Biochemist: The target is the ascorbate-specific PTS system EIIA component from Eubacterium.

Target sequence: MISNFLNESTIQLQLEAKNMEESIALAAKPLVENGSILEGYIDQMVNAVKELGPYIVIVPGFALAHGRPSENVIKQSMSMATFKTPVIFGHESNDPVTTVMVIASPDDGGHVDALASVSKLLLNEAFMTTLKNTNDVREIMRYFEEDGNE

Starting binder: GFIRLIIPFIRGFSLFLILLKHIRILQIEDEEERKKKMKKYMKFAKKLQKKVKKIVKKLEEIAEEEEEEQ

A model of the two together, with the target as the first chain:
């Protein structure tokens, strides 16, 4: 259930980031602060994009940041940030990015359920429009409550 | 009718497979193999998304024709 991981404490809206690196760091910051991940996980995610290219920009405007399972992940967690000024990641067709979601799991199996839930939400045009424009986390949380029973 | 129910499933399944694939590639320990496979993945994902878009468009056209024949 996404609502177990994404709420007012892990969702940040309409932030400002100078670049891709800062956008990932800002999106992950609540997870460092609540002890779900160590700062090294942010470095893992940023370095993977620098090394491999912007593979995390999976649909127009949306990046799903994740790293390898490691000692930097304390518990399964998610966070999400939206950005007032679109951020360039370097993706040929999906740039610019206005939303970065972070997924962290201590093992390989934890990602599968999250990916299924995320893929459903990314296809919901009303959700994506709300996500891009809202300043109110409660408008986003509504989509998670209904999805939690599906 | 029924065709319009299939469209979300095709789009959702293809996106899920794309997400799963790049996560598996990230787990490859050998740096040079990981880079090589990620480049191939990026091309594959682009081609797959284009094919899915064309299939969905075709299915939408068929669904419209069925509704007009009703």
């Amino acid at each position: 259930m996404i609502s177990n991981f994404l709420n007012e404490s892990t969702i940040q809206l309409q932030l400002e980031a100078k670049n891709m690196e800062e956008s990932i760091a800002l999106a992950a910051k609540p997870l460092v602060e609540n002890g779900s991940i160590l700062e090294g996980y942010i470095d893992q995610m940023v370095n993977a994009v620098k090394e491999l290219g912007p593979y995390i920009v999976i649909v127009p405007g949306f990046a799903l940041a994740h790293g390898r399972p490691s000692e930097n992940v304390i518990k399964q967690s998610m966070s999400m940030a939206t950005f007032k000024t679109p951020v360039i990641f370097g993706h040929e067709s999906n740039d610019p990015v206005t939303t970065v979601m972070v997924i962290a799991s201590p093992d390989d199996g934890g990602h599968v359920d999250a990916l299924a839930s995320v893929s459903k939400l990314l296809l919901n045009e009303a959700f994506m429009t709300t996500l891009k424009n809202t300043n109110d986390v409660r408008e986003i949380m509504r989509y998670f409550e209904e999805d939690g029973n599906e | 009718g029924f065709i319009r129910l299939i469209i979300p499933f095709i789009r959702g399944f293809s996106l899920f497979l794309i997400l799963l694939k790049h996560i598996r590639i990230l787990q490859i320990e050998d740096e040079e193999e990981r880079k090589k496979k990620m480049k191939k993945y990026m091309k594959f994902a682009k081609k797959l998304q284009k094919k899915v878009k064309k299939i969905v468009k075709k299915l939408e056209e068929i669904a419209e024709e069925e509704e007009e024949e009703q």

Structural biologist: All the structures and binding effects here are computed, so experiments might show something different.

Biochemist: His22Gln in the binder: good idea or bad idea for binding?

Structural biologist: Good idea; predicted affinity rises. His22, in the first helix, lies against the target's Tyr55 and His66 and hydrogen-bonds to His66. Glutamine stays against Tyr55 and bonds to its backbone instead, so a flexible amide may suit this loop better. This mutant becomes the incumbent.

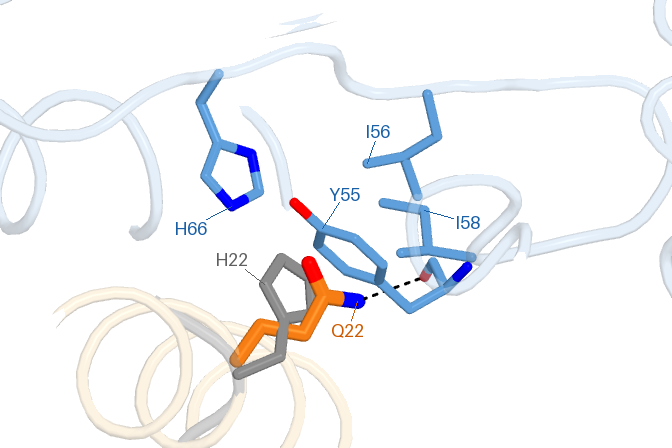
His22Gln near the target's Tyr55 and His66, with the old side chain gray, the new one orange and target residues blue. In every panel, a dashed line is a polar contact in that particular model; the text counts only contacts that most of the models share.

Biochemist: Would Arg11His, Arg34Ala and Lys46Glu together hurt how the binder sticks?

Structural biologist: Yes, they're predicted to hurt badly, leaving no reliable placement on the target. In the incumbent, Arg11 rests on the target's Leu123, while Arg34 and Lys46, in the second helix, form salt bridges with its Glu51 and Glu92. Removing one positive charge and reversing the other could explain it, but the three effects can't be separated.

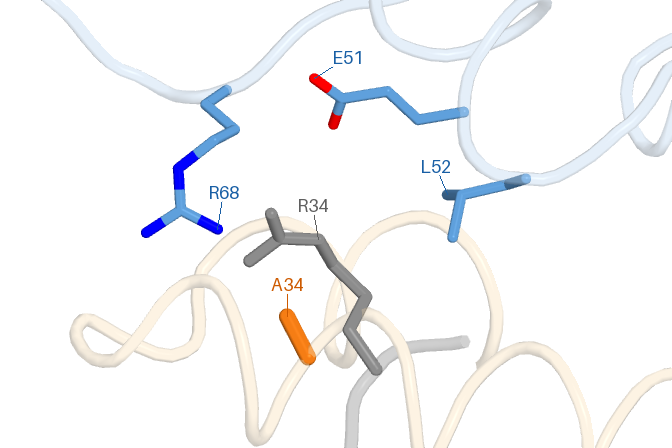
Arg34Ala beside the target's Glu51, Leu52 and Arg68.

Biochemist: True or false: Leu15Ile with Gln22Lys and Lys46Arg changes binding very little.

Structural biologist: False; predicted binding deteriorates sharply, and the model can't settle on a complex. The changes disturb Leu15's fit against the target's Val59, Ser119 and Leu122, Gln22's bond to its Tyr55, and Lys46's pairing with its Glu92. Any of them could be responsible.

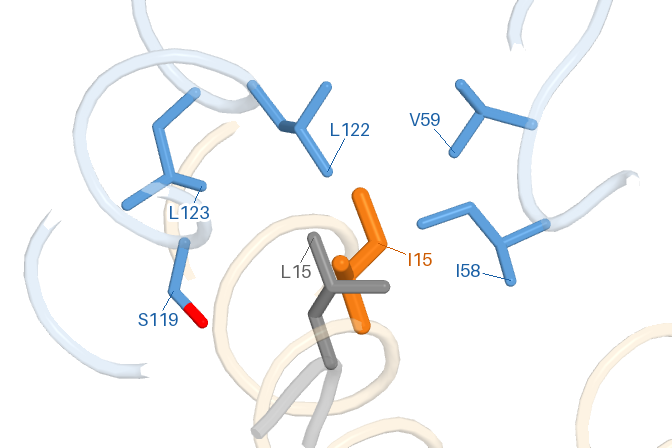
Leu15Ile among the target's Val59, Ser119, Leu122 and Leu123.

Biochemist: Would Leu15Asn alone help or hurt the interaction?

Structural biologist: Hurt, according to the prediction. Asparagine still meets the target's Ser119 but loses Val59 and Leu122. A polar amide is probably a poor partner for those greasy side chains.

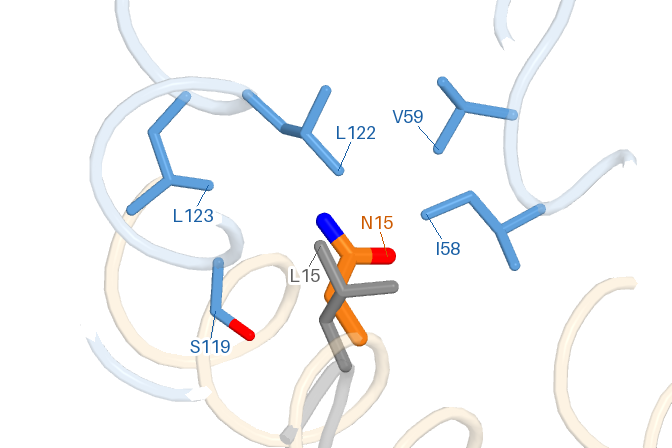
Leu15Asn near the target's Val59, Ser119 and Leu122.

Biochemist: Gln27Met, Arg34His and Tyr41Ile: good idea or bad?

Structural biologist: Bad idea; predicted binding drops, with no dependable bound arrangement. Methionine can't reproduce Gln27's hydrogen bond to the target's Asp108, and the shorter, mostly neutral histidine is unlikely to keep Arg34's salt bridge to its Glu51. Tyr41 only grazes the target's Tyr55. The polar losses are plausible causes, though neither is isolated.

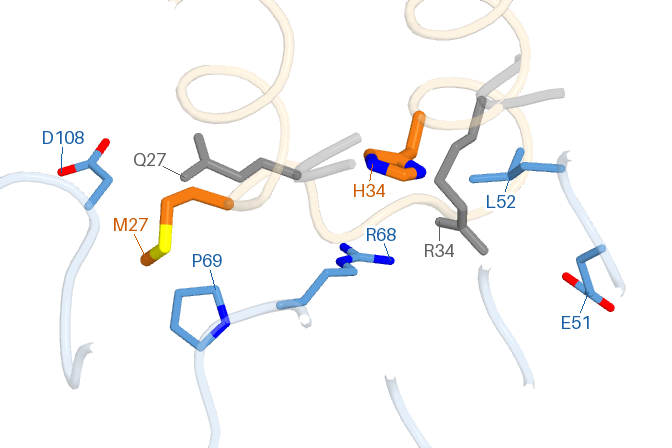
Gln27Met and Arg34His with the target's Glu51, Leu52, Arg68 and Asp108.

Biochemist: Would Gln27Met with Met38Trp hurt binding?

Structural biologist: Yes, a great deal in the model, which finds no convincing way to dock it. Met38, in the second helix, nestles against the target's Leu52 and Tyr55. Tryptophan may be too bulky there, but Gln27's hydrogen-bonding group disappears too.

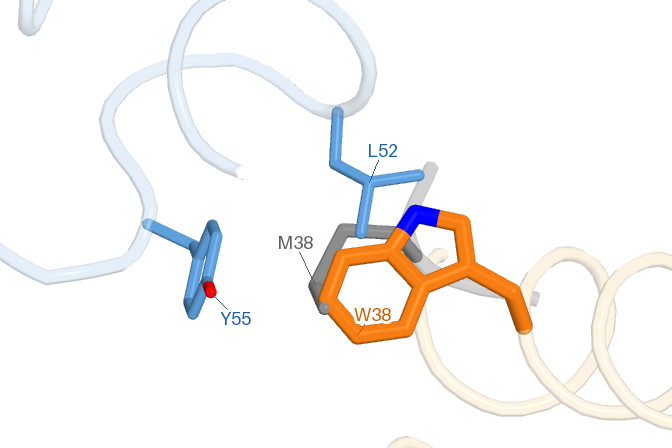
Met38Trp beside the target's Leu52 and Tyr55.

Biochemist: True or false: Met38Gln by itself makes little difference.

Structural biologist: False; predicted binding falls steeply, and the binder's position becomes uncertain. Glutamine is about methionine's size but polar, which suggests that the target's Leu52 and Tyr55 need a hydrophobic partner.

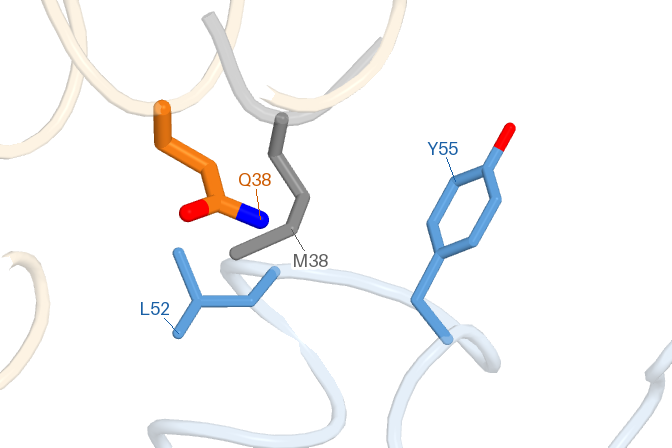
Met38Gln beside the target's Leu52 and Tyr55.

Biochemist: Would Gln22Trp help or hurt?

Structural biologist: Hurt, and heavily, the model says. No trustworthy complex emerges. I'd infer that the large, rigid ring can't fit where glutamine reaches the backbone of the target's Tyr55, although the smaller histidine ring is accommodated.

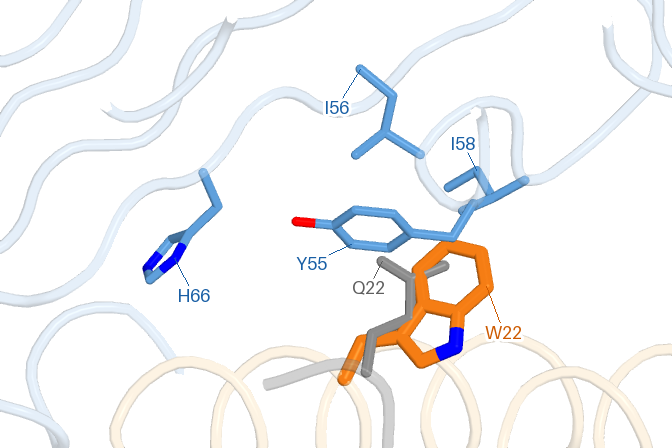
Gln22Trp near the target's Tyr55, Ile56, Ile58 and His66.

Biochemist: Leu20Tyr plus Ile23Phe: good idea or bad?

Structural biologist: Good idea; predicted affinity rises greatly. Both sit in the first helix. Leu20 only brushes the target's Val112 and Leu115, whereas tyrosine settles against Val112. Ile23 meets the target's His66 and His111; phenylalanine keeps those and adds Pro69, Asp108, Val112 and Leu115. The rings appear to fill underused space, outweighing the loss of Gln27's hydrogen bond to the target's Asp108. The pair shares the credit, and this is the new incumbent.

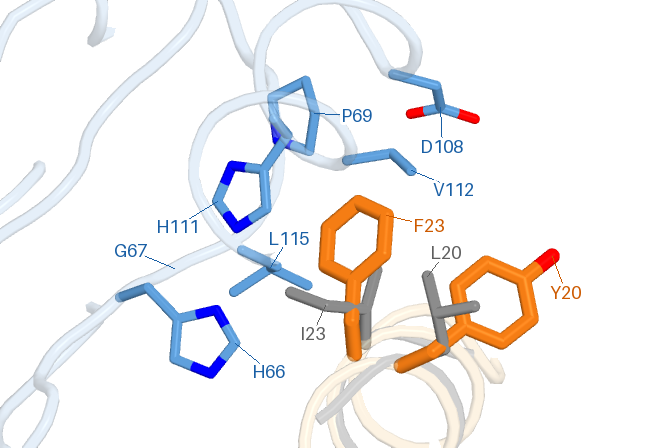
Leu20Tyr and Ile23Phe among the target's His66, Pro69, Asp108, His111, Val112 and Leu115.

Biochemist: Would Pro8Leu, Phe13Gly and Glu32Lys hurt?

Structural biologist: No, they should help, by the prediction. Binder position 8 only skims the target's Leu123 before and after, and positions 13 and 32 make no lasting contact, so the interface doesn't explain it. Removing a proline might steady the first helix, though adding glycine usually does the opposite. All three changes are carried into the incumbent.

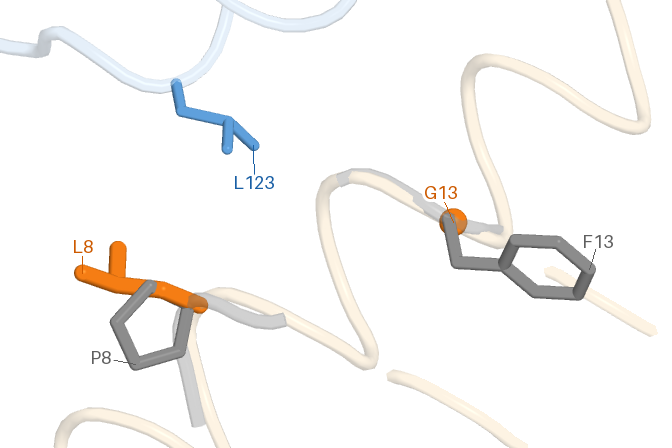
Pro8Leu and Phe13Gly, with the target's Leu123.

Biochemist: True or false: Phe2Met, Leu15Ile and Gln27Arg together change binding very little.

Structural biologist: False; modelled binding deteriorates. Binder position 2 stays clear of the target. In this incumbent Leu15 meets only the target's Ser119, and isoleucine adds Val59, Leu122 and Leu123. Arg27 forms a salt bridge with the target's Asp108, which Gln27 hardly reaches. However, Tyr20 leaves the target's Val112, and Phe23 leaves its Pro69 and Asp108, though gaining Leu64. Those losses may outweigh the additions.

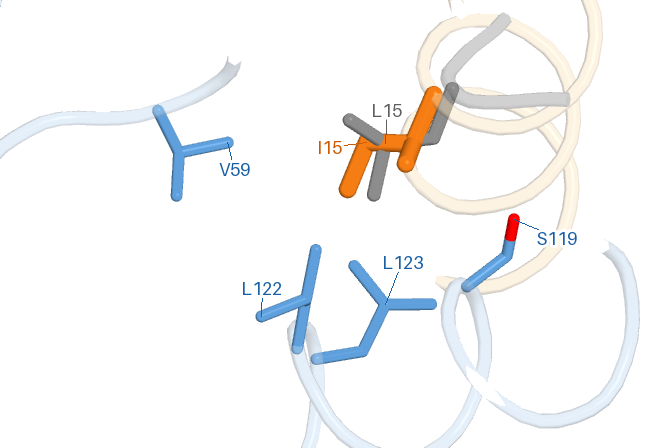
Leu15Ile among the target's Val59, Ser119, Leu122 and Leu123.

Biochemist: Would just Phe2Met and Gln27Arg help or hurt?

Structural biologist: Hurt, in the prediction, so the decline doesn't require Leu15Ile. Met2 makes no steady contact. Arg27 again pairs with the target's Asp108 and now leans on its Pro69, while Phe23 loses both Pro69 and Val112.

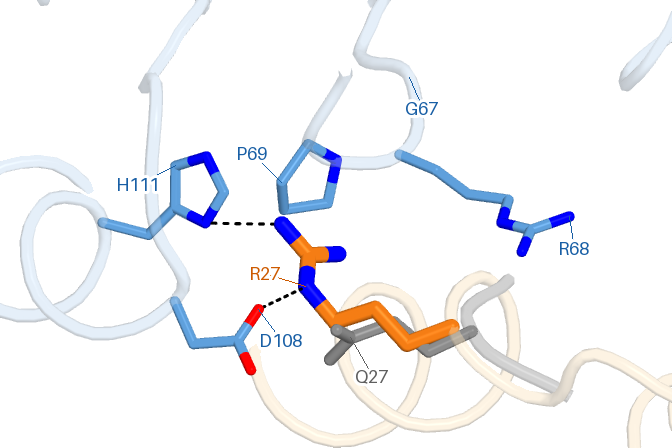
Gln27Arg near the target's Arg68, Pro69, Asp108 and His111.

Biochemist: Gln27Arg with Glu69Ala in the binder: good idea or bad?

Structural biologist: Bad idea; computed binding drops. Binder position 69 is away from the interface either way. Arg27 bridges to the target's Asp108, touches its Pro69 and hydrogen-bonds through the backbone to its Arg68. Meanwhile Tyr20 and Phe23 both come off the target's Val112, and Phe23 off its Pro69.

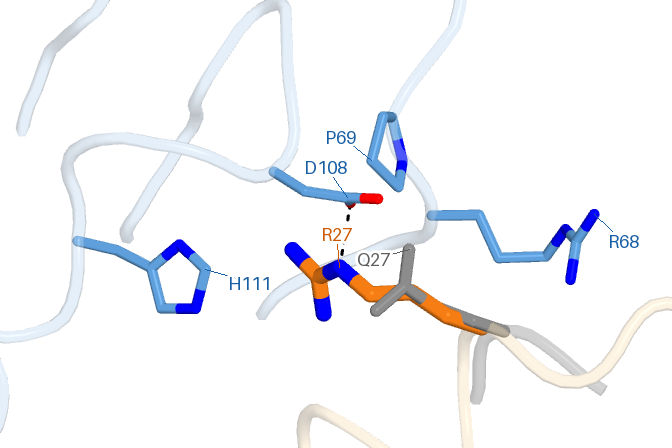
Gln27Arg with the target's Arg68, Pro69, Asp108 and His111.

Biochemist: Would Glu65Lys hurt?

Structural biologist: No, likely no real effect on predicted binding. Neither side chain engages the target from this far end of the second helix. The binder's Lys35 loses touch with the target's Leu52 at no evident cost, and the incumbent stays.

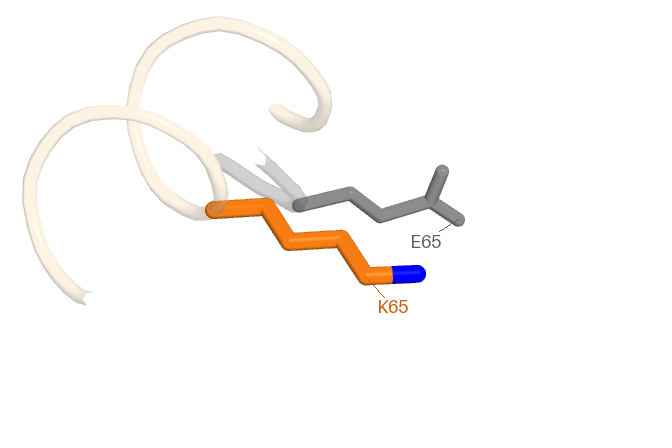
Glu65Lys, with no target residue close enough to be drawn.

Biochemist: True or false: Gln27Arg on its own changes binding very little.

Structural biologist: False; predicted binding deteriorates, so this change is harmful by itself. Arginine makes the salt bridge to the target's Asp108, hydrogen-bonds to its His111 and Arg68, and lies against its Pro69. Yet Phe23 loses Pro69 and Asp108, and Tyr20 loses the target's Val112. Every Arg27 mutant separates Phe23 from Pro69, so I suspect arginine gains its contacts at the ring's expense.

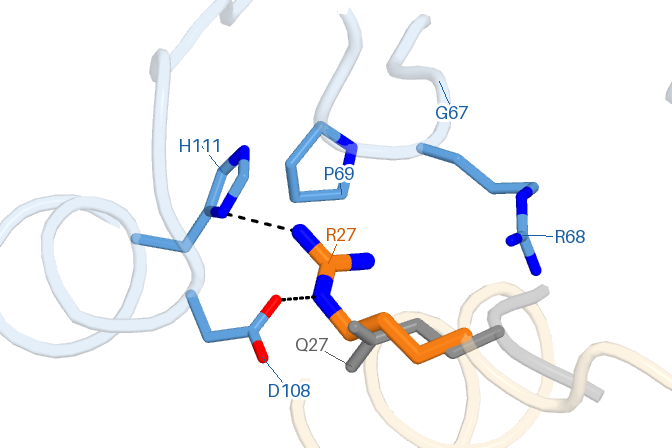
Gln27Arg near the target's Gly67, Arg68, Pro69, Asp108 and His111.

Biochemist: Would Phe16Asn, Phe23Trp and Leu26Trp help or hurt?

Structural biologist: Hurt, by a wide predicted margin. Asn16 trades phenylalanine's contacts with the target's Val112, Leu115 and Ala116 for a hydrogen bond to Ser119. Trp23 bonds to the backbone of the target's Asp108 but gives up Pro69 and Val112. Trp26 keeps leucine's hold on the target's Tyr55 and His66, reaches Ala48 and bonds to Tyr55, but loses Gly67. The binder's Leu19 also slips off the target's Leu64 and Leu115, and Tyr20 off Val112. New hydrogen bonds seem not to repay the lost hydrophobic fit, though no single change can be blamed.

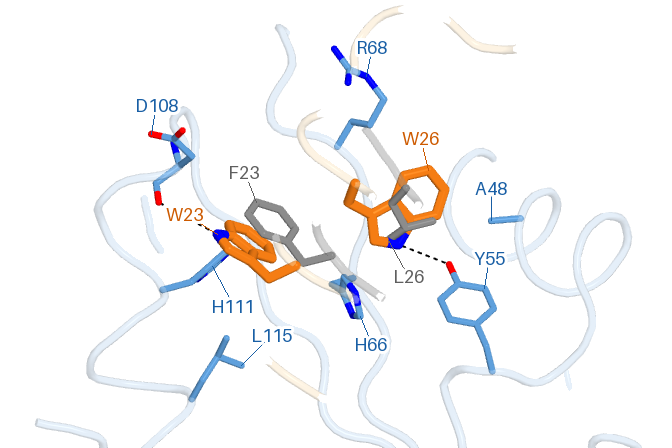
Phe23Trp and Leu26Trp among the target's Ala48, Tyr55, His66, Asp108, His111 and Leu115.

Biochemist: Tyr20Met: good idea or bad?

Structural biologist: Bad idea; predicted affinity falls. Methionine still touches the target's Val112, but the binder's Phe16 loses that residue, and Phe23 loses the target's Pro69 and Asp108. Tyrosine may help hold its neighbouring rings in place.

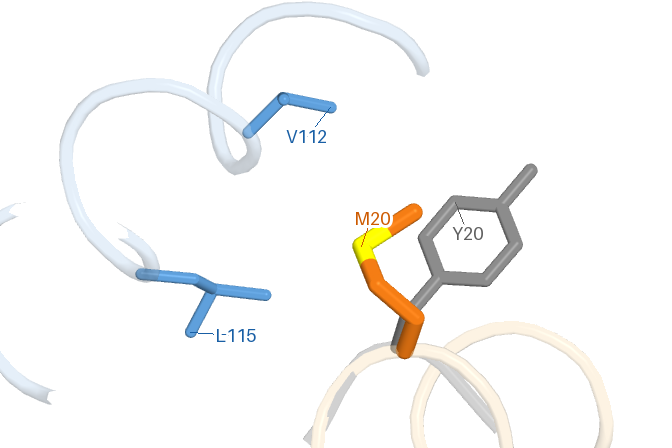
Tyr20Met beside the target's Val112 and Leu115.

Biochemist: Would Phe16Ile hurt?

Structural biologist: Yes, it's predicted to hurt. Phenylalanine covers Val112, Leu115 and Ala116 on a target helix, while isoleucine scarcely reaches that surface. Tyr20 and Phe23 shed contacts too, although Gln27 regains its bond to the target's Asp108. Being hydrophobic apparently isn't enough here without the ring's reach.

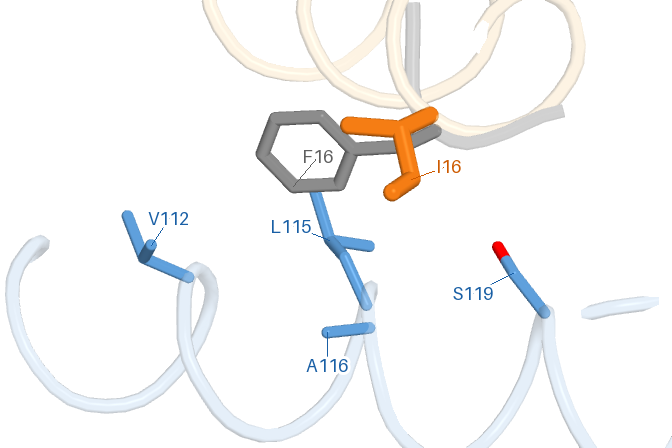
Phe16Ile facing the target's Val112, Leu115, Ala116 and Ser119.

Biochemist: True or false: Lys35Asn changes binding very little.

Structural biologist: False; predicted binding deteriorates severely. Lys35, in the second helix, lies along the target's Glu51 and Leu52. Asparagine keeps Leu52 and hydrogen-bonds to Glu51, but is shorter and lacks the positive charge that complements it. Farther off, Phe23 loses the target's Pro69, Asp108 and Val112. The binder may shift as a whole, since the local contacts hardly explain so large a fall.

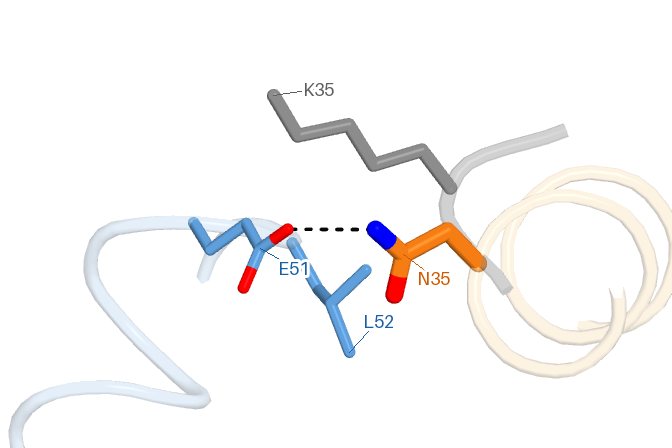
Lys35Asn beside the target's Glu51 and Leu52.

Biochemist: Which design comes out best overall?

Structural biologist: The incumbent carrying Pro8Leu, Phe13Gly, Leu20Tyr, His22Gln, Ile23Phe and Glu32Lys. It is predicted to bind far better than the starting binder, with a confidently modelled interface.

Final sequence: GFIRLIILFIRGGSLFLILYKQFRILQIEDEKERKKKMKKYMKFAKKLQKKVKKIVKKLEEIAEEEEEEQ

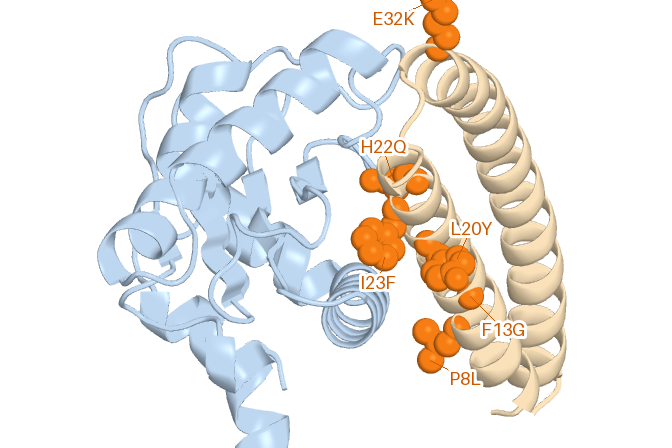
The final complex, with the target pale blue, the binder pale orange and side chains that differ from the start as orange spheres.

Biochemist: So what does this target want from a binder?

Structural biologist: The predictions favor an aromatic stripe along the binder's first helix. Phe16, Tyr20 and Phe23 surround the target's Val112, with Phe23 extending to its His66, Pro69 and His111. Leu19 and Leu26 add hydrophobic contacts alongside, and position 15 does better with leucine than with asparagine. At binder position 22 they favor glutamine, which in the final model hydrogen-bonds to both the target's Tyr55 backbone and its His66.

On the second helix, they favor hydrophobic Met38 against the target's Leu52 and Tyr55, and the long, positive Lys35 beside its Glu51. The salt bridges from Arg34 to the target's Glu51 and from Lys46 to its Glu92 look worth keeping, although neither residue is changed on its own.

In the binder, they argue against tryptophan at 22, glutamine at 38, asparagine at 35, isoleucine at 16, methionine at 20 and arginine at 27. Above all, they favor keeping the aromatic rings seated, even when disturbing them would buy an extra salt bridge or hydrogen bond.